# Refining a minibinder against a YopX family protein

A valine lies at the center of this site, on the strands of a YopX family protein from Helicobacter. Hydrophobic neighbors flank it on one side, and acidic residues lie on the other. A 77-residue minibinder covered this surface with two helices and the loop between them.

Target sequence: MKKNVIARGEMWHIQVMRKGRRIRFSTKLKANKENKEYILRNFEKLIEEYLNPPEFLNMQKNSFALFATDEIEMWSGYTDSTGKRIYENDLVEVNNEGIDISFVGVVKFCKDSKAFEVESNALADIFDFKCEVEVVGYKE

Starting binder: SQAAMEAAKSRARELLELAPLFNSPEKLHRILTKQLARILNLKGGITDPKEKARIKAEVAKYTIEEQKEILQEIVDQ

Modelled complex:
Amino acid sequence: MKKNVIARGEMWHIQVMRKGRRIRFSTKLKANKENKEYILRNFEKLIEEYLNPPEFLNMQKNSFALFATDEIEMWSGYTDSTGKRIYENDLVEVNNEGIDISFVGVVKFCKDSKAFEVESNALADIFDFKCEVEVVGYKE
Amino acid sequence: SQAAMEAAKSRARELLELAPLFNSPEKLHRILTKQLARILNLKGGITDPKEKARIKAEVAKYTIEEQKEILQEIVDQ
Repeated sequence: MKKNVIARGEMWHIQVMRKGRRIRFSTKLKANKENKEYILRNFEKLIEEYLNPPEFLNMQKNSFALFATDEIEMWSGYTDSTGKRIYENDLVEVNNEGIDISFVGVVKFCKDSKAFEVESNALADIFDFKCEVEVVGYKE
Repeated sequence: SQAAMEAAKSRARELLELAPLFNSPEKLHRILTKQLARILNLKGGITDPKEKARIKAEVAKYTIEEQKEILQEIVDQ
């Protein structure tokens, strides 16, 4: 598994893909070389502790602690033209010039339609229209 | 048509707001090129694919900041 350890501000963060979620969380360790080596040696342990916190921190739900820089985005169930999974808050380009569709928008889950949408267009419809979709960025 | 132009302007406004979210300047440049060329084609009534390709190539010569500036000016009209 590729170990993704990234600096955000003064702290190391781990980014992982787990069971339909893209998760990025703070390790709370200063972004120096010694701490990076510690994180790499303990990579799976730190992820498991974040996802399955000690009982005293997991009082109401099987949820993990969220910090100011933590992000949890749900997978839409769709894959872009390059093979990348399309997640909530991804910025995507949507194209089908044959039917004059060309725009960029952020992927959001709409509670009313119970569907992931881009610019008020359901992803299911976008793919049914044979649009090309490419992830080109990401909303923080 | 006027409806097509207004739809293109609306999408261009959105693109300008979303520009900071792009994960690569190369992708942003490509997409700005496409959208600016699209609006210029609509303004000029251009339908010939060779002429569309020429305009896209000319627009691609501008920097991201130049493309943003031109696009912003058009959508503010």

All structures here were modeled, and every effect on binding is a prediction drawn from them. Each mutant was built on, and compared with, the best design so far, called the template. Swaps were always made in the binder.

## Helices and loop across the strands

The first mutant combined Leu21 to Gln, Lys34 to Met and Gln35 to Arg. Leu21 had lain against target Lys139 and made a backbone hydrogen bond with Tyr138. Lys34 had formed a salt bridge with target Glu93, and Gln35 a hydrogen bond with Ser102. Once these swaps were in, predicted affinity was far lower. No reliable pose emerged. Losing the salt bridge may have hurt, but the swaps could not be judged separately.

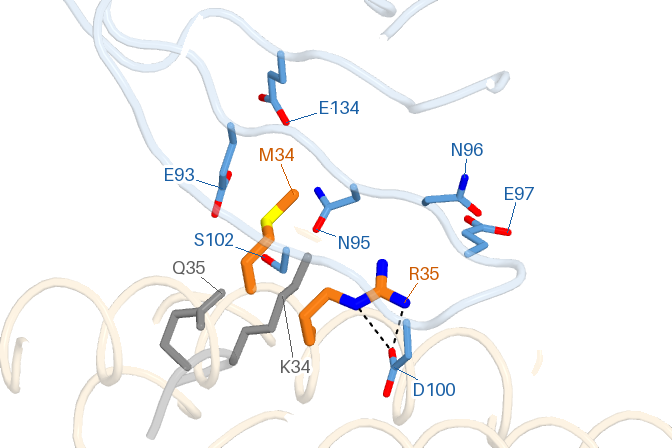
Lys34 to Met and Gln35 to Arg near target Glu93, Asp100 and Ser102, with old side chains gray, new ones orange and target residues blue. The close-ups each come from a single predicted structure, whose polar contacts are dashed; a bond that most other predictions lack is treated as absent in the text.

Leu18 to Ile changed a first-helix residue that rested on target Leu91 and Val104. For this mutant, computed affinity declined steeply, and the binder's placement became uncertain. Isoleucine is just as hydrophobic but branches closer to the backbone, so shape probably mattered here.

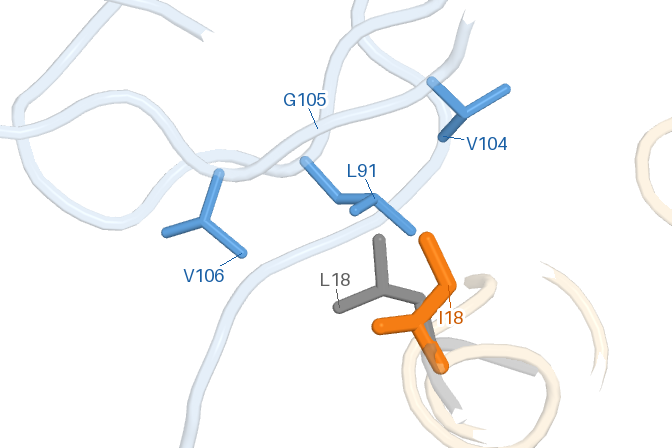
Leu18 to Ile beside target Leu91 and Val104.

Leu18 to Ile was then joined by Phe22 to Gln and Ile31 to Val. Phe22, in the loop, had covered target Leu91, Val104 and Val136, while Ile31, in the second helix, had touched Glu93 and Val104. With these swaps, the template remained much the better predicted binder. The mutant found no dependable pose, although Ile18 alone had been enough to cause that.

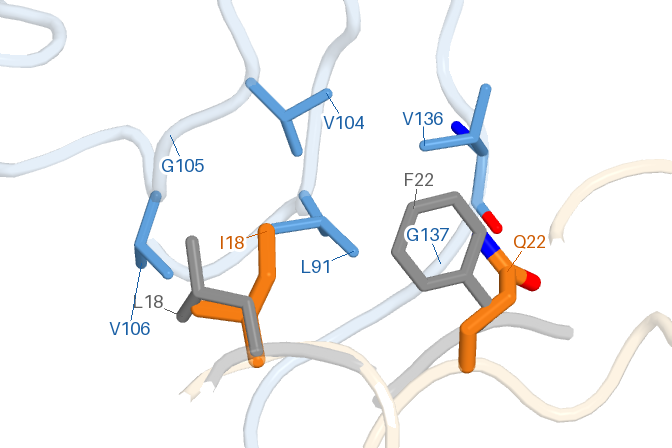
Phe22 to Gln and Leu18 to Ile, laid onto the template's pose near target Leu91, Val104 and Val136.

Leu18 to Gln, Leu21 to Val and Gln35 to Leu altered the contacts with target Leu91 and Val104, Tyr138 and Lys139, and Ser102, respectively. When they went in, modeled affinity fell sharply and the docking was unresolved. Plausibly, a polar amide suited the hydrophobic patch poorly, and leucine could not replace Gln35's hydrogen bond.

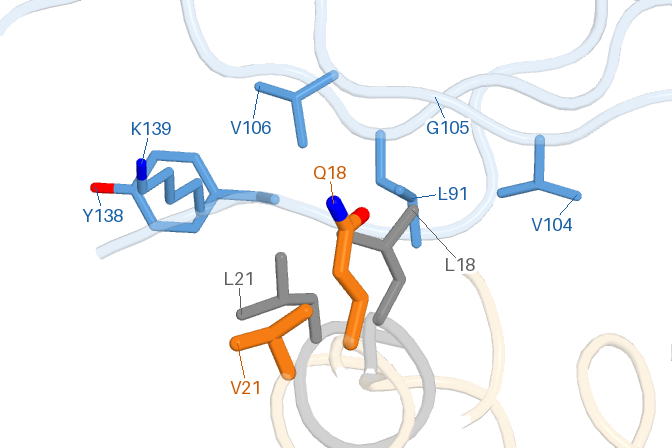
Leu21 to Val and Leu18 to Gln, laid onto the template's pose near target Leu91, Val104 and Tyr138.

Another mutant carried Arg11 to Lys, Glu14 to Leu and Phe22 to Tyr. Arg11 had leaned on target Phe103, Glu14 had sat near the like-charged Glu119, and Phe22 had covered the hydrophobic patch. This mutant was predicted to bind less avidly than the template. Its pose was uncertain. Tyrosine's hydroxyl may have been awkward among nonpolar side chains, though that swap was not isolated.

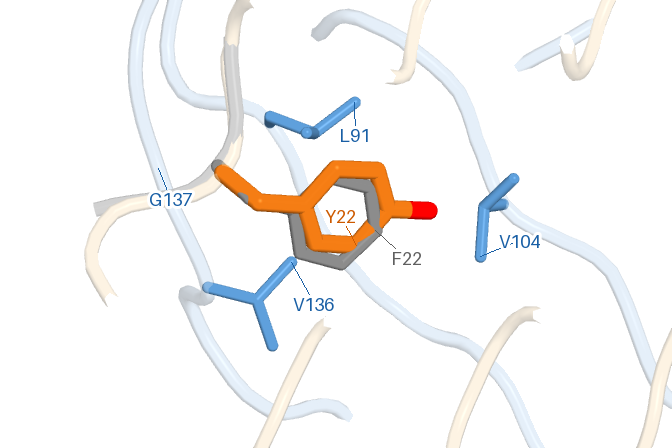
Phe22 to Tyr near target Leu91, Val104 and Val136.

Arg11 to Gln, Phe22 to Leu and Lys27 to Met replaced residues touching target Phe103, the hydrophobic patch and Val136, respectively. Set against the template, the mutant was a weaker binder in the prediction. It had no trustworthy pose to explain why, although leucine offers less packing surface than an aromatic ring.

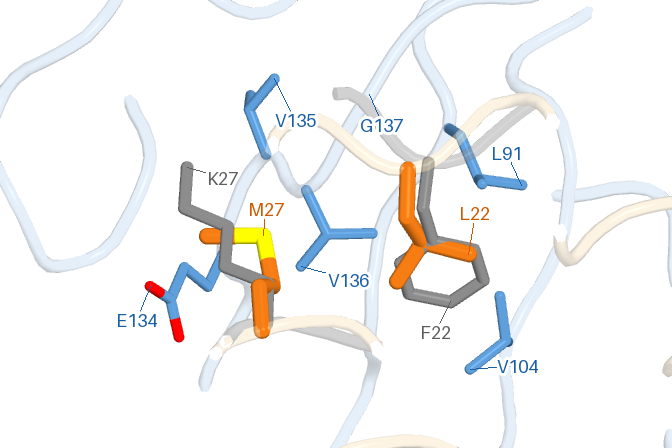
Phe22 to Leu and Lys27 to Met near target Leu91, Glu134 and Val136.

## The first helix and the loop

Arg11 to Lys was next made alone, at the contact with target Phe103. Once it was in the sequence, predicted affinity was far higher, and this mutant became the template. Lys11 made no steady contact with the target. Elsewhere, binder Arg38 gained packing on target Ser102, while binder Phe22 lost it on Val104. These shifts did not readily explain the gain. The earlier mutant containing Lys11 had evidently been held back by its other swaps.

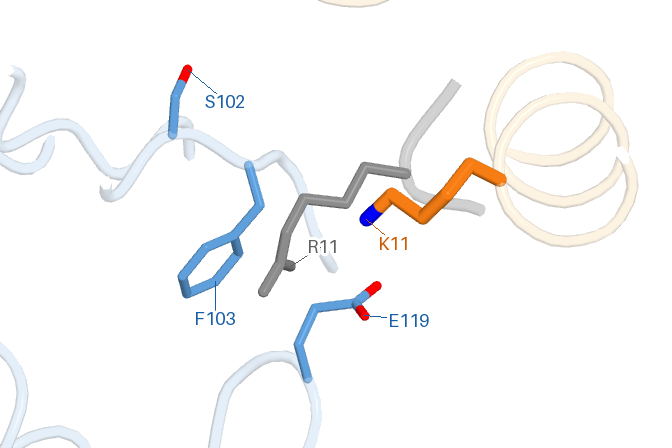
Arg11 to Lys near target Phe103 and Glu119.

Leu15 to Ile changed a residue that only grazed target Val104. For this mutant, modeled affinity declined steeply, with no settled pose. So faint a contact hardly explained the loss. Isoleucine favors helices less than leucine does and may have disturbed the binder itself.

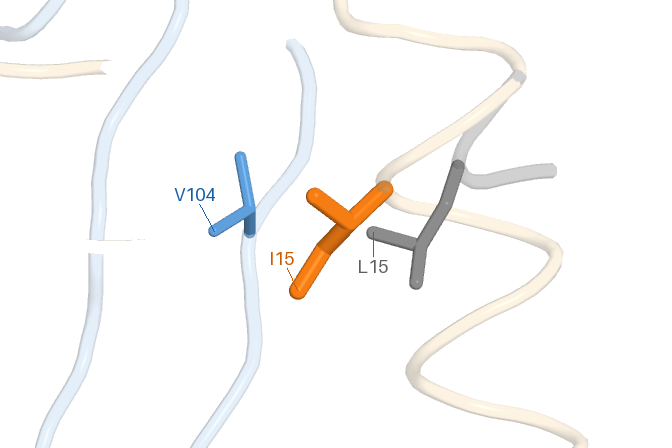
Leu15 to Ile near target Val104.

Asn23 to Met altered a loop residue that lay against target Val136 and Gly137 and made a backbone hydrogen bond with Val136. With this swap, the template was predicted to bind far better than the mutant, which could not be placed reliably. Although the bond came from the backbone, a short polar side chain may have helped shape the loop to make it.

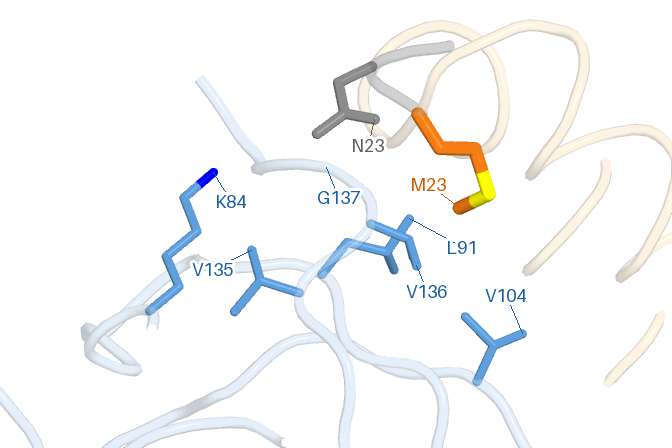
Asn23 to Met, laid onto the template's pose near target Val136 and Gly137.

Leu21 to Gln returned alongside Lys27 to Ile and Ile31 to Val. In this template, Leu21 met target Tyr138 and Lys139, Lys27 bridged to Glu134 and touched Val136, and Ile31 contacted Glu93, Val104 and Val136. When the swaps went in, computed affinity fell. Gln21 kept the old contacts and added a hydrogen bond to the backbone of target Lys139. However, Ile27 lacked the salt bridge and Val31 reached only Val104, losses that may have outweighed the gains.

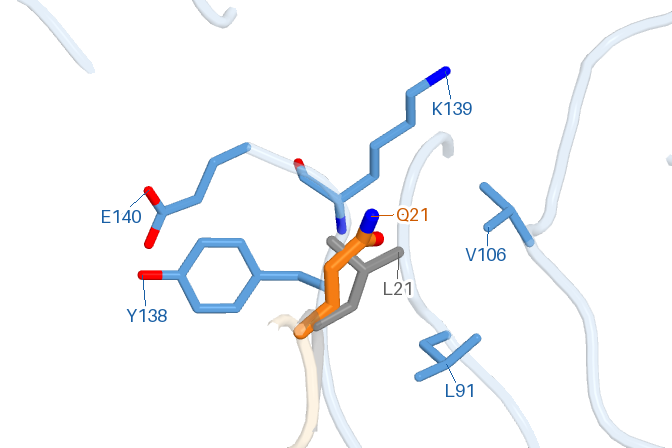
Leu21 to Gln beside target Tyr138 and Lys139.

Leu21 to Glu put a negative charge where leucine had packed on target Lys139. The mutant was expected to bind much less avidly than the template. No convincing pose formed, despite the chance of a salt bridge. The position probably favored nonpolar packing along the lysine's carbon chain over pairing with its charge.

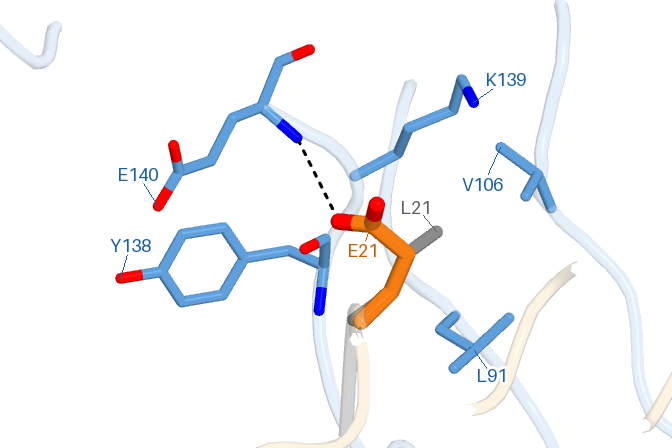
Leu21 to Glu near target Val106, Tyr138 and Lys139.

Glu14 to Arg reversed the charge facing target Glu119. Set against the template, this mutant was a weaker predicted binder. Arg14 did pack on Glu119 and form a salt bridge, and binder Lys11 and Leu15 gained contacts with target Phe103 and Val104, while binder Arg38 lost its packing on Ser102. The contacts left the decline unexplained, a reminder that a new salt bridge need not help.

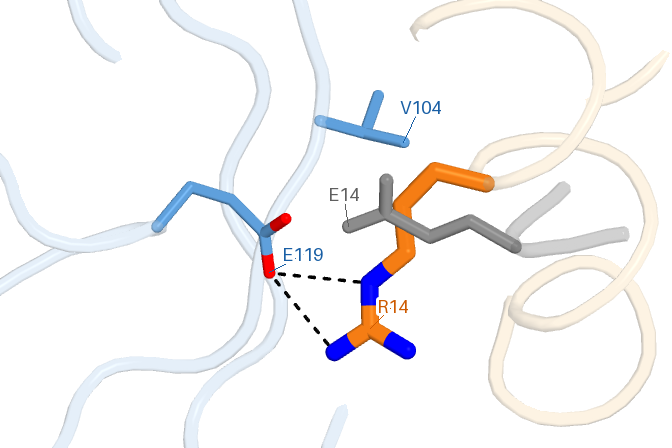
Glu14 to Arg near target Glu119 and Val104.

## The second helix and its acidic partners

Arg38 to Tyr replaced a residue that bridged to target Asp100 and rested on Ser102. Once tyrosine was in, predicted affinity was much lower. The ring packed on target Asp100 and Ile101, but the salt bridge was gone, as was binder Gln35's hydrogen bond to Ser102. Packing apparently could not substitute for these polar links.

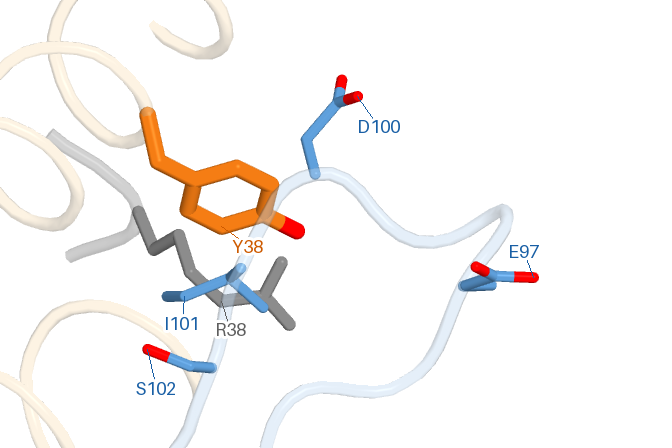
Arg38 to Tyr near target Asp100, Ile101 and Ser102.

Lys34 to Asn shortened the side chain that paired with target Glu93. For this mutant, modeled affinity declined. Asn34 scarcely reached Glu93, suggesting that the position needed lysine's length, its charge or both.

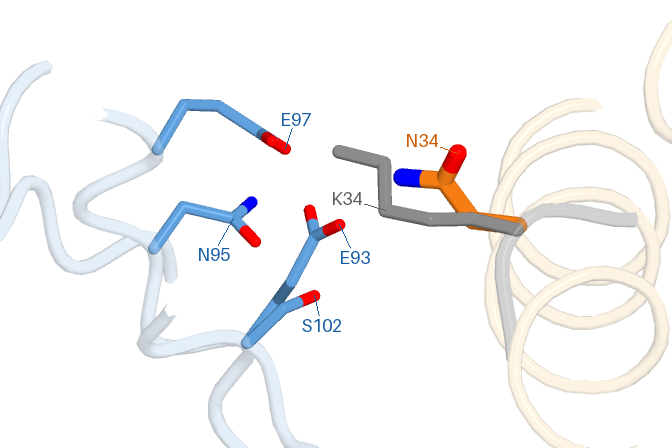
Lys34 to Asn near target Glu93 and Asn95.

Arg38 to Leu again changed the partner of target Asp100 and Ser102. With this swap, the template was by far the better predicted binder. Leu38 made no lasting contact, and binder Gln35 again lost its bond to Ser102. New hydrogen bonds from binder Lys27 to the target's Val135 backbone and from Lys34 to Asn95 evidently did not compensate. Both replacements pointed to the value of arginine's charge and reach.

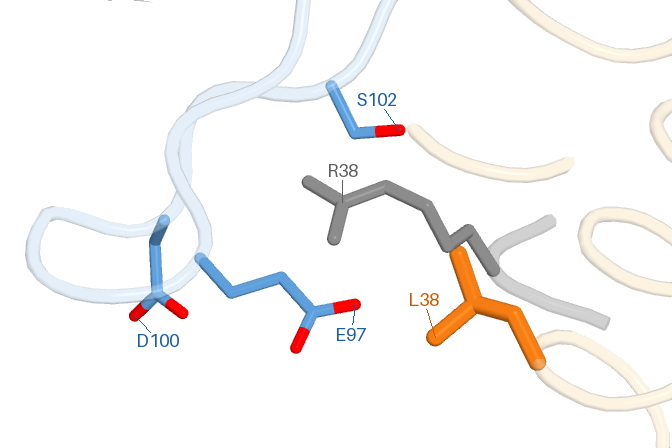
Arg38 to Leu near target Asp100 and Ser102.

## The hydrophobic patch and its rim

Leu18 to Met, Phe22 to Glu and Lys34 to Glu came together. Leu18 had touched target Leu91 and Val104, Phe22 had touched Leu91 and Val136, and Lys34 had paired with Glu93. When these swaps went in, computed affinity dropped sharply and no clear pose remained. Placing one acid on the hydrophobic patch and another opposite Glu93 was probably costly, and Met18 could not be judged separately.

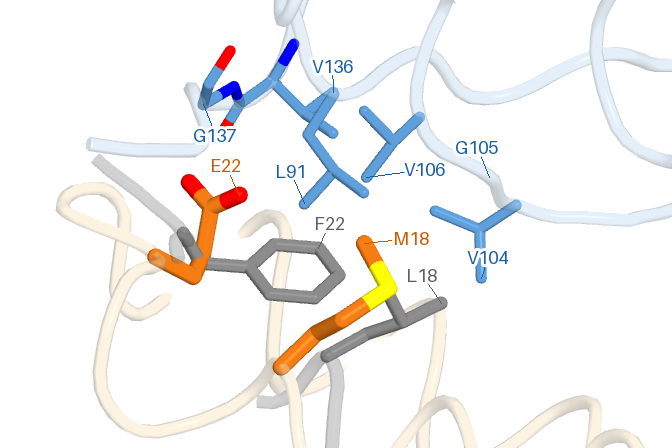
Leu18 to Met and Phe22 to Glu, laid onto the template's pose near target Leu91, Val104 and Val136.

Ala7 to Gln was combined with Leu21 to Met and Asn23 to Asp. Ala7 had made no steady contact, Leu21 had met target Tyr138 and Lys139, and Asn23 had met Val136 and Gly137. The mutant was predicted to bind more avidly than the template and replaced it. Gln7 stayed clear of the target, and Asp23 kept asparagine's contacts. Met21 retained the backbone bond and extended its packing to target Val106 and Tyr138 as well as Lys139. That broader fit was a plausible cause, but no swap was tested alone.

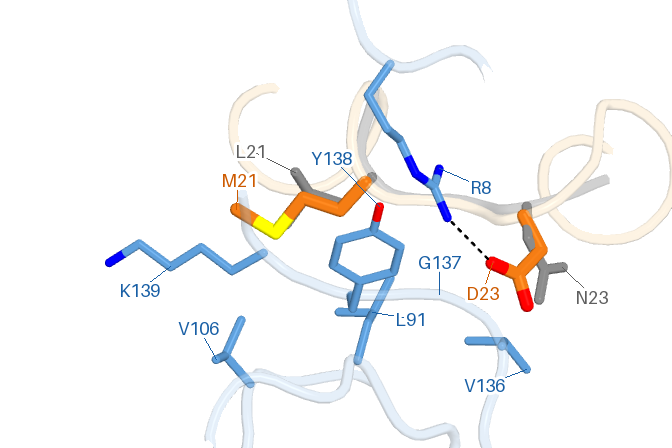
Leu21 to Met and Asn23 to Asp near target Val106, Val136, Tyr138 and Lys139.

## What the target wants

The best design carried Ala7 to Gln, Arg11 to Lys, Leu21 to Met and Asn23 to Asp. Its interface was modeled with confidence, and its predicted binding was far better than the starting design's.

Final binder: SQAAMEQAKSKARELLELAPMFDSPEKLHRILTKQLARILNLKGGITDPKEKARIKAEVAKYTIEEQKEILQEIVDQ

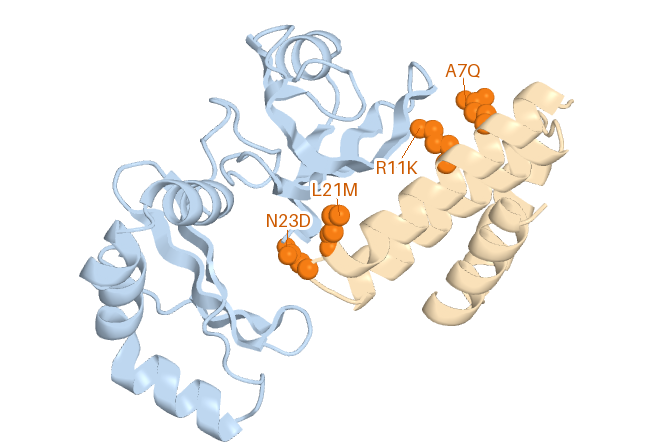
The final complex, with the target pale blue, the binder pale orange and side chains that differ from the start as orange spheres.

The predictions favored binder Leu18, Phe22 and Ile31 over the patch formed by target Leu91, Val104 and Val136, although the last two positions were changed only in combinations. They favored a flexible hydrophobic residue at binder position 21 and a short polar one at 23, each making a backbone hydrogen bond to the target. Lysine was preferred to arginine at 11, for reasons the contacts did not show.

On the acidic side, the models favored long, positive side chains: binder Lys34 for target Glu93 and Arg38 for Asp100. Binder Arg30, never varied, bridged to target Glu93 and Glu134, while Gln35 bonded to Ser102. The predictions argued against isoleucine at binder positions 15 and 18, arginine at 14, glutamate at 21, methionine at 23, and giving up the positive charge at 34 or 38.